A lone arginine, flanked by glutamates on a helix, marked the site that a nanobody (VHH) was modelled against. The target was a putative bacterial NUDIX family NTP pyrophosphohydrolase. All structures and outcomes here were computed rather than measured, so read each change in binding as a prediction.

Target sequence: MLTGTRIAILTLSMAKQSAGILLYRRKDEQLEVFLAHPGGPFWAKKDAGSWSVPKGEYEEGEAPLQAAIREFEEETGYRPSGDFMQLSTIRQKGHKTVHCWAVAGDLDADSIVSNEFEMEWPPHSGKMRSFPEIDRAAWFPVDMAREKINERQAGFIDELIKRIDE

Starting nanobody: EVQLVESGGGLVQAGGSLRLSCAASGRTSSNYRMGWFRQAPGKERTFVARINWARGFTYYADSVKGRFTISRDNAKNTVYLQMNSLKPEDTAIYYCAARVLRPDHSKTTYWGQGTQVTVSS

Predicted starting complex, target first:
């Protein structure tokens, strides 16, 4: 009874929840947002629609905003601070929920240090290679950011634009 | 595919110190984060401390900040938890966890078997 019930509950509670930061800045009167590009050979030549806000899964006992800040700092070396604007939660494929906060900030996109993973590459080669989780990051003017970002996350940019000058 | 072995638990008086160790083995090359969680009798497992592999950033639960320190030895694939100024409320089974980044960018958490820490008043 207990083992079965606990297994079922744990399975449901293992649905993925992620928290991320949409860092924004004004440069030369342009509103820009910071996005990251996924690494690995399946993503290396993909661009439009492939970028995302820096985000990560958070753990039990950690408030989602704190997780978003931690994940952003772990991925970029920059700790966001200031007035956080909570954006509307989105749903992604596979029971994934993404919470997001926008905040003003500035960082050097070329200074990020990514986590790494290994996989066999080329296929069937027997060779294991390491790839970064994030292979590049950049600031985009918001109109370009809409084209770069994963289509399910584009609403974060639209909401920022609508609300940033309210 | 990752095995974790905790050690260093035991009985200690309030105000005392203990140092926990967690050795990782198996396919450890994609461990991007390791940490400690604890479970007191009758309670849910809660976060204690973690360390990120890429940059070495550390994070702590509020209840242990200033008293506990997490560290790592990359050559040994081992993380440590130095626990100072122990309180009876710290009594729990302490679990090591390793979070692995997979090629599809998903994450999997592996858990150790736990080590008992008992703090007497």
């Amino acid at each position: 009874m207990l083992t079965g019930t606990r297994i079922a509950i744990l399975t449901l509670s293992m649905a993925k929840q992620s928290a991320g930061i949409l860092l924004y800045r004004r440069k030369d009167e342009q509103l820009e947002v910071f996005l990251a590009h996924p690494g690995g050979p399946f993503w290396a030549k993909k661009d439009a629609g492939s970028w995302s806000v820096p985000k990560g899964e958070y753990e039990e006992g950690e408030a989602p905003l704190q997780a978003a800040i931690r994940e952003f700092e772990e991925e970029t070396g920059y700790r966001p601070s200031g007035d956080f604007m909570q954006l509307s939660t989105i749903r992604q494929k596979g029971h994934k929920t993404v919470h997001c906060w926008a905040v003003a900030g500035d960082l050097d996109a070329d200074s990020i240090v990514s986590n790494e993973f290994e996989m066999e590459w080329p296929p069937h080669s027997g060779k294991m290679r390491s790839f970064p989780e994030i292979d590049r990051a950049a600031w985009f003017p918001v109109d370009m950011a809409r084209e770069k970002i994963n289509e399910r996350q584009a609403g974060f940019i639209d909401e920022l634009i609508k609300r940033i000058d309210e | 595919e990752v095995q974790l072995v905790e050690s260093g638990g035991g009985l200690v008086q309030a105000g005392g110190s203990l140092r926990l160790s967690c050795a990782a083995s198996g396919r450890t090359s994609s461990n991007y984060r390791m940490g400690w969680f604890r479970q007191a009798p009758g309670k849910e497992r809660t976060f204690v401390a973690r360390i990120n592999w890429a940059r070495g950033f550390t994070y702590y639960a509020d209840s242990v900040k200033g008293r506990f320190t997490i560290s790592r030895d990359n050559a040994k694939n081992t993380v440590y938890l130095q626990m100072n100024s122990l309180k009876p409320e710290d009594t729990a089974i302490y679990y090591c966890a390793a979070r692995v980044l997979r090629p599809d960018h998903s994450k999997t958490t592996y858990w150790g078997q736990g080590t008992q820490v008992t703090v007497s008043s």

Numbering runs sequentially along each chain and follows no antibody scheme. The target's arginine was R70, with E71, E73 and E74 beside it. The site also included an acidic stretch from E57 to E62 and a segment from V113 to M119.

At the start, the nanobody's CDR2 lay against the helix, and its CDR3 reached target F117, M119 and E133. Each step mutated the nanobody and compared the result with the running best.

## Step 1: P103→H

Computed binding went down with P103→H in CDR3. The proline had rested against target F117 and M119, whereas histidine kept only M119. Its compact, nonpolar ring probably made proline the better fit for this hydrophobic patch, and it stayed.

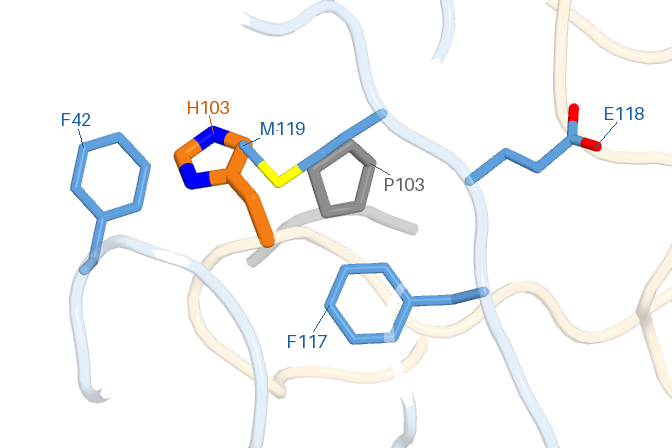
P103→H near target F42, F117, E118 and M119, with the old side chain in gray, the new one in orange and target residues in blue. Dashes in these pictures mark polar contacts in a single prediction; the discussion ignores those that don't recur across predictions.

## Step 2: A54→H

A54→H in CDR2 made the nanobody less likely to bind, by the model. Alanine had grazed target V113, S114 and N115. Histidine found no lasting partner, and neighbouring binder R55 lost its hydrogen bonds to the backbone of target T76 and S111. The larger ring may have disturbed the loop, and the mutation was dropped.

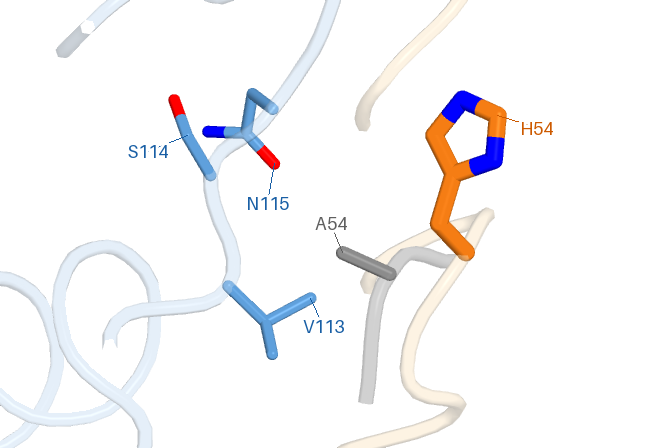
A54→H beside target V113, S114 and N115.

## Step 3: K107→Y

K107→Y in CDR3 was expected to enhance affinity and entered the running best. Lysine's salt bridge with target E133 gave way to tyrosine packing against target E57.

The nanobody also repositioned: its R33 took up E133, its R50 paired with target E71, and its R99 hydrogen-bonded to the backbone of E57. The benefit may have come from this rearrangement as much as from the ring itself.

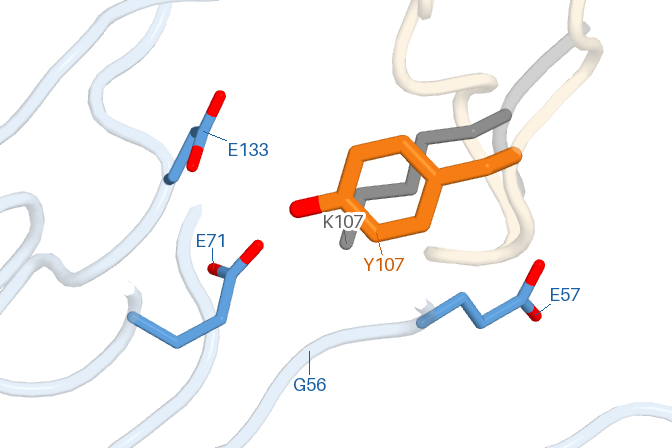
K107→Y with target G56, E57, E71 and E133.

## Step 4: R102→G

Computed binding held about level after R102→G in CDR3. Arginine had no consistent partner, and glycine only brushed target F117, so there was apparently little to lose at this position. The running best kept arginine.

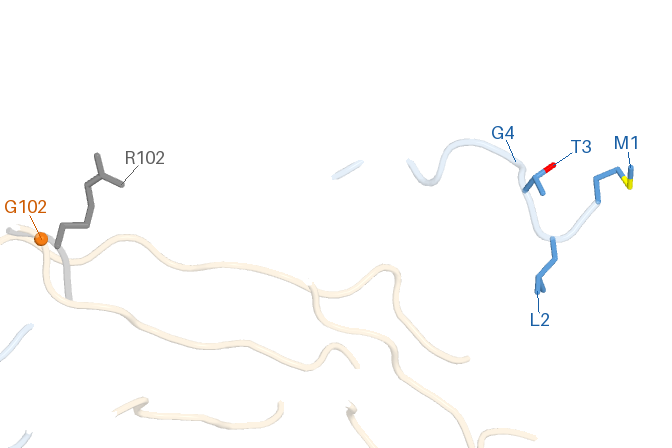
R102→G with target M1, L2, T3 and G4.

## Step 5: R55→Q

With R55→Q in CDR2, computed binding went up, and the mutation was carried forward. Arginine had leaned on target V113 and hydrogen-bonded to its backbone. In a shifted pose, glutamine bonded to the backbones of both V113 and target E74. A shorter, neutral amide seemed well suited to linking the helix and the nearby loop, since backbone groups need no charged partner.

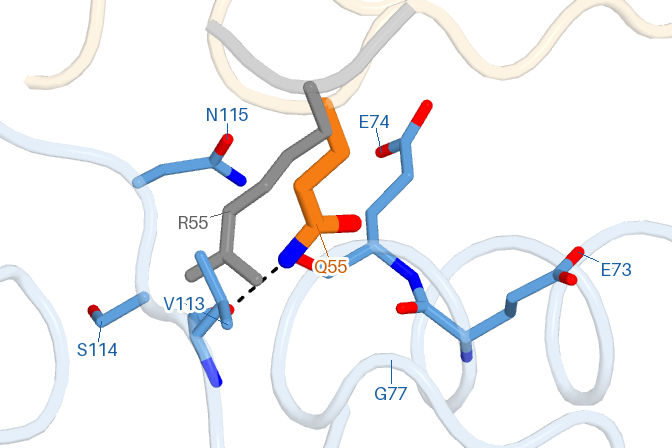
R55→Q among target E73, E74, G77, V113, S114 and N115.

## Step 6: T109→R

T109→R in CDR3 was expected to reduce affinity sharply and was discarded. Threonine had packed against target E59 and hydrogen-bonded to it. Arginine formed a salt bridge there, but the nanobody moved. Backbone hydrogen bonds from binder F47 to target G61 and from binder Y107 to target E57 disappeared, as did the packing of binder W111 against E59. The long side chain probably cost more in fit than its charge repaid.

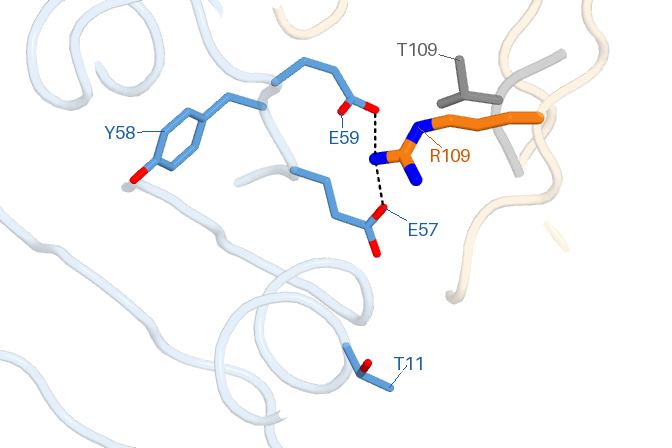
T109→R near target E57, Y58 and E59.

## Step 7: S106→P

By the model, S106→P in CDR3 left the nanobody far less likely to bind. Serine had made only glancing contact with target E57, yet the proline variant could not be placed reliably on the target, leaving no contacts to interpret. Proline restricts the backbone and removes its amide hydrogen, which may have upset the loop's shape. Serine was retained.

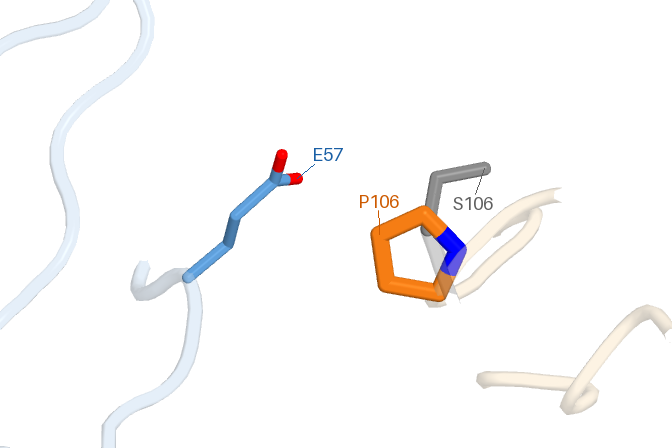
S106→P with target E57.

## Step 8: R50→Q

R50→Q in CDR2 raised computed binding and joined the running best. Arginine had formed salt bridges with target E71 and E74, but it also sat close to the positive charge of target R70. As the pose adjusted, glutamine still packed against R70 and hydrogen-bonded to E74. Relief from repulsion plausibly outweighed the lost bridges, a reminder that an acidic surface can hold a local positive charge.

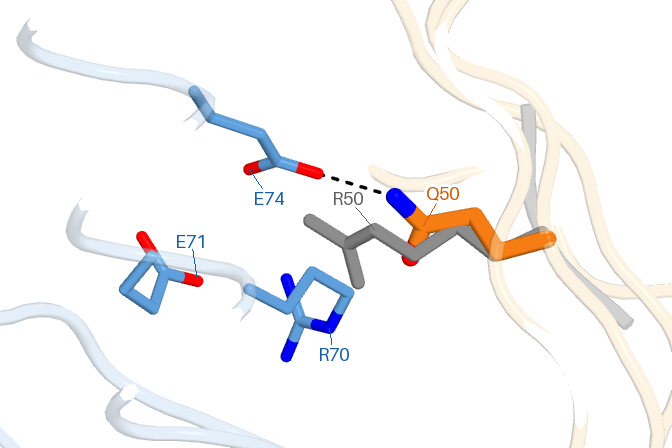
R50→Q facing target R70, E71 and E74.

## Step 9: R102→Q

R102→Q was expected to leave affinity essentially unchanged and was not adopted. Both side chains merely skimmed target F117. Together with the glycine result, this suggested that binder position 102 contributed little to the interface.

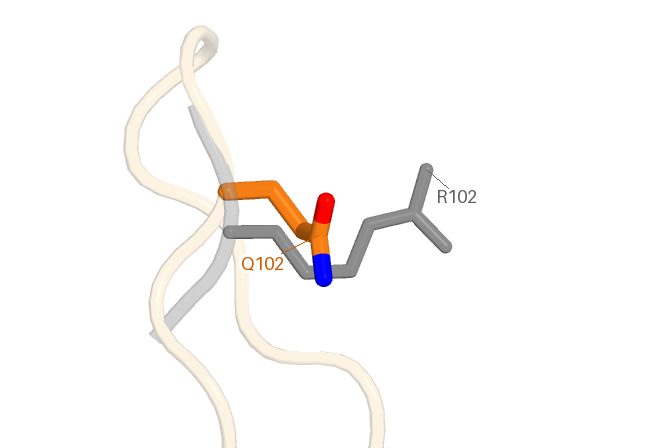
R102→Q, with no target residue near enough to be drawn.

## Step 10: L101→M

The model rated the nanobody more likely to bind with L101→M in CDR3, so methionine was kept. Both residues lay against target F117 and E133. Elsewhere, binder Q55 and Y107 gained packing while binder F57, Y59 and P103 lost some. The flexible, unbranched methionine may have settled more easily, though the contacts did not clearly explain the gain.

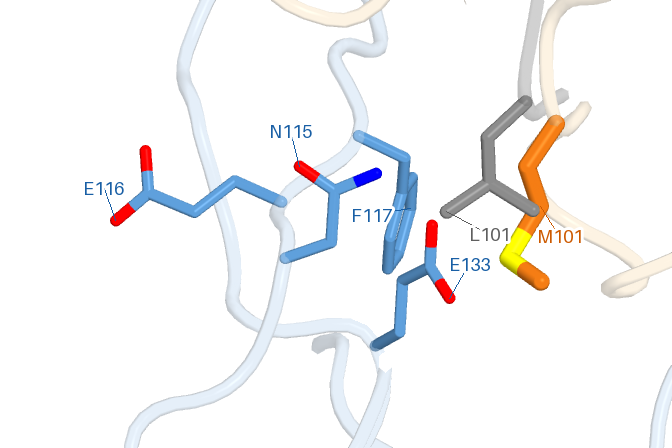
L101→M beside target N115, E116, F117 and E133.

## Step 11: Y107→I

Y107→I made little difference to computed binding. Isoleucine preserved the packing and the backbone hydrogen bond to target E57, losing only the hydrogen bond that tyrosine by now made to target E71. Nonpolar bulk against E57 therefore seemed more important than the hydroxyl. Tyrosine remained in the running best.

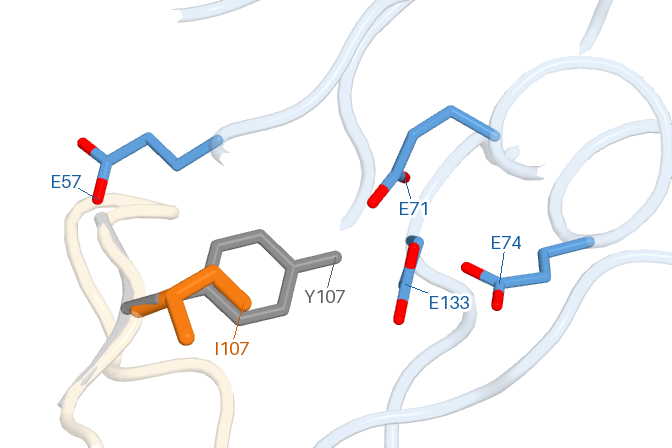
Y107→I with target E57, E71, E74 and E133.

## Step 12: S29→W

After S29→W in CDR1, the nanobody was about as likely to bind as before, by the model. Serine had scarcely reached target E118, and tryptophan made no stable contact. Extra bulk at this edge apparently had nothing to rest on, and it was not carried forward.

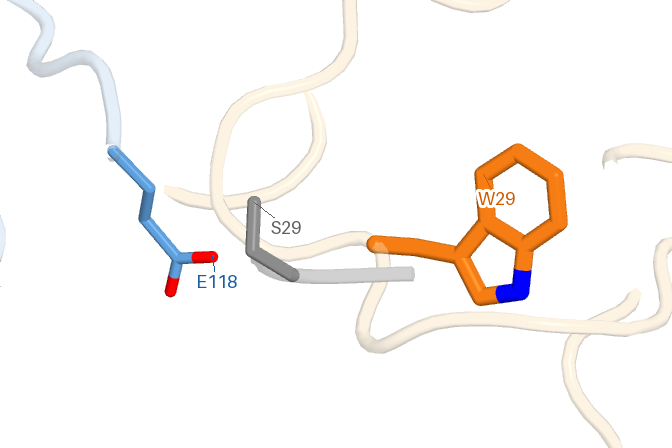
S29→W with target E118.

## Step 13: Y59→M

Computed binding fell steeply with Y59→M in CDR2. Tyrosine had lain against target R70 while hydrogen-bonding to target E73. Methionine touched both but could not replace that bond, and binder F47 lost its backbone bond to target G61. The combination of ring and hydroxyl probably helped hold the nanobody on the helix, and tyrosine stayed.

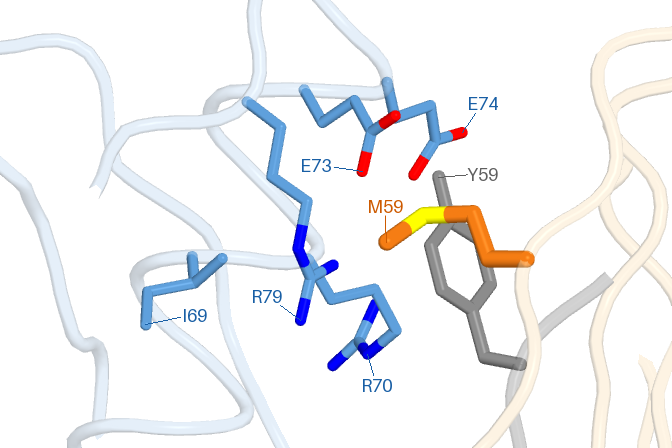
Y59→M near target I69, R70, E73, E74 and R79.

## Step 14: T109→Y

T109→Y was expected to reduce affinity and was set aside. Tyrosine still packed against target E59 but lacked threonine's hydrogen bond, and binder R33 lost its salt bridge to target E71. Taken with the arginine variant, this pointed to a preference for a small hydrogen-bonding side chain.

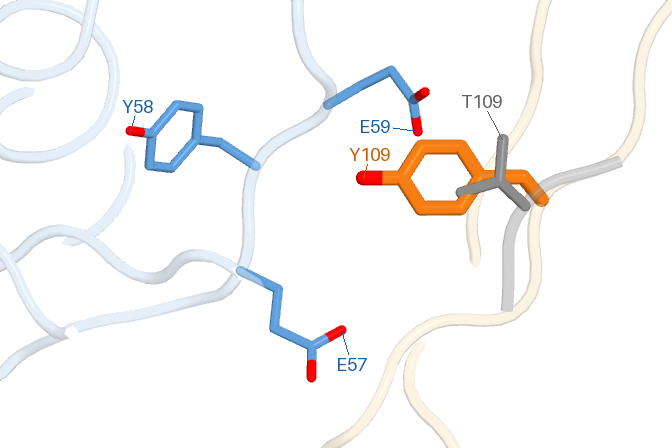
T109→Y beside target E57, Y58 and E59.

## Step 15: Y59→V

Y59→V made binding much less likely, by the model, and was rejected. Valine packed against target R70 and E74 in an altered pose, without the hydrogen bond to target E73. Binder F47 again lost its bond to target G61, and binder N52 lost its bond to E74. As with methionine, nonpolar contact alone seemed a poor substitute for tyrosine.

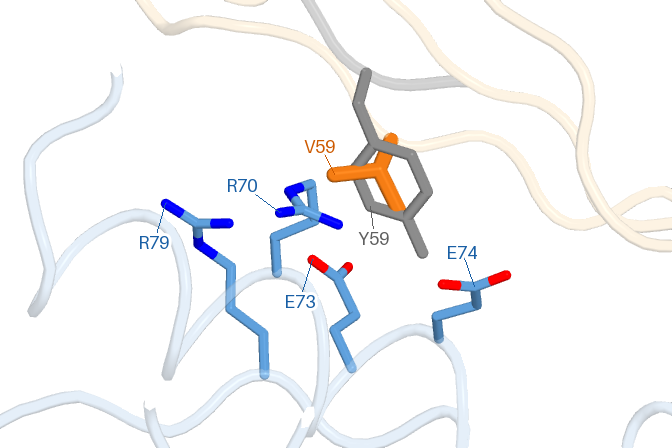
Y59→V with target R70, E73, E74 and R79.

## Step 16: S106→R

Predicted affinity hardly moved with S106→R. Where serine had only grazed target E57, arginine packed against it and formed a salt bridge, but also pressed against the positively charged target K96. Attraction and repulsion may have cancelled. The running best kept serine.

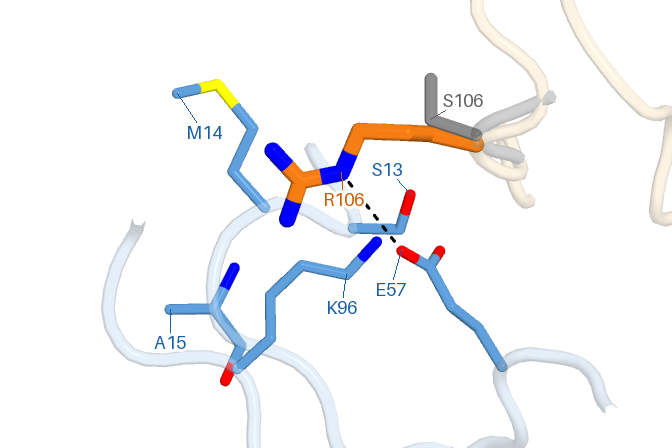
S106→R near target S13, M14, A15, E57 and K96.

## Step 17: R33→Y

R33→Y in CDR1 sent computed binding far down. Arginine had formed salt bridges with target E71, E74 and E133, despite lying near target R70. Tyrosine hydrogen-bonded to R70 and packed against R70 and E74, but the bridges vanished, along with the hydrogen bonds from binder N52 and Q55 to E74. Here, unlike at binder position 50, the charge appeared well worth the repulsion, and arginine was retained.

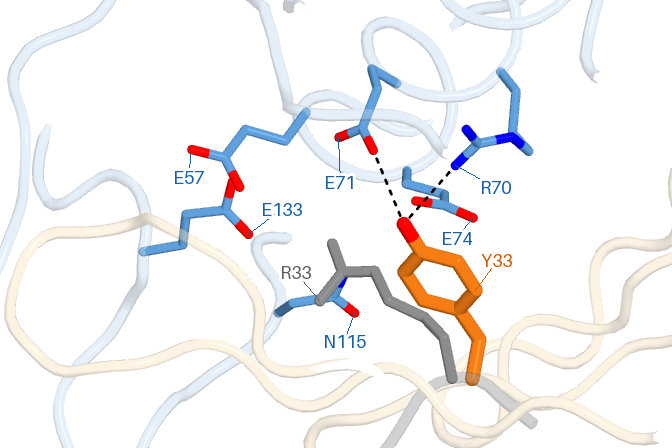
R33→Y among target E57, R70, E71, E74, N115 and E133.

## Step 18: N52→L

N52→L in CDR2 left computed binding about the same and was not kept. Asparagine had packed against target E74 and hydrogen-bonded to it, while leucine packed against E74 and target N115. Binder Q55 lost its contacts with those residues, but binder F57, T58 and Y107 gained others, which may have balanced the exchange.

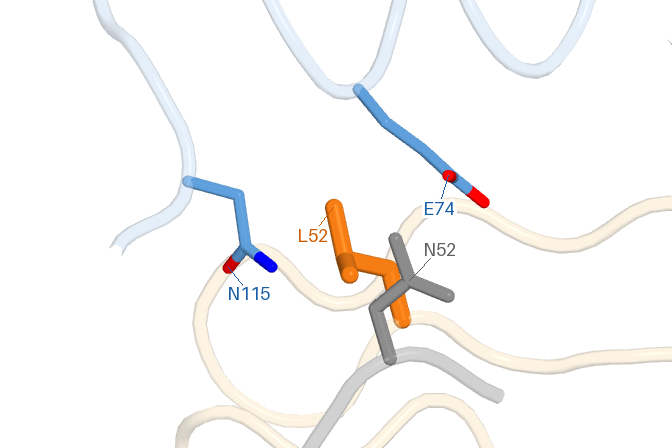
N52→L beside target E74 and N115.

## The resulting design

The overall best carried R50→Q + R55→Q + L101→M + K107→Y. By the model, it was far more likely to bind than the starting nanobody, and its interface was predicted with confidence.

Final sequence: EVQLVESGGGLVQAGGSLRLSCAASGRTSSNYRMGWFRQAPGKERTFVAQINWAQGFTYYADSVKGRFTISRDNAKNTVYLQMNSLKPEDTAIYYCAARVMRPDHSYTTYWGQGTQVTVSS

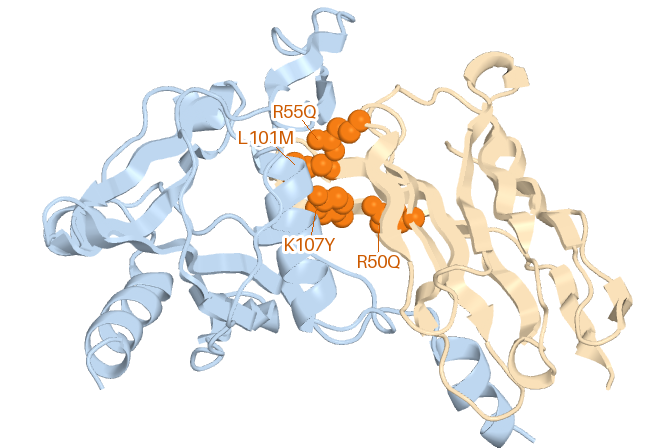
The whole final complex, with the target in pale blue, the nanobody in pale orange and the side chains that differ from the start as orange spheres.

## What the target wanted

At the target's helix, the predictions favored selective use of positive charge. Arginine suited binder position 33, where it reached target E71, E74 and E133. Neutral glutamine was preferred at binder positions 50 and 55, where it hydrogen-bonded to E74. Binder position 59 called for tyrosine, with its ring against target R70 and its hydroxyl bonded to E73.

In CDR3, the predictions favored methionine at 101 against target F117, proline at 103 against target M119, tyrosine or isoleucine at 107 against target E57, and a small, hydrogen-bonding threonine at 109 for target E59. Binder positions 29, 52 and 102 tolerated the replacements tried, without benefit.

The changes to avoid in the binder, by the model, were histidine at 54 or 103, proline at 106, large side chains at 109, and loss of the R33 charge or the Y59 ring and hydroxyl. Even on this acidic surface, new arginines at 106 and 109 formed salt bridges without improving predicted affinity.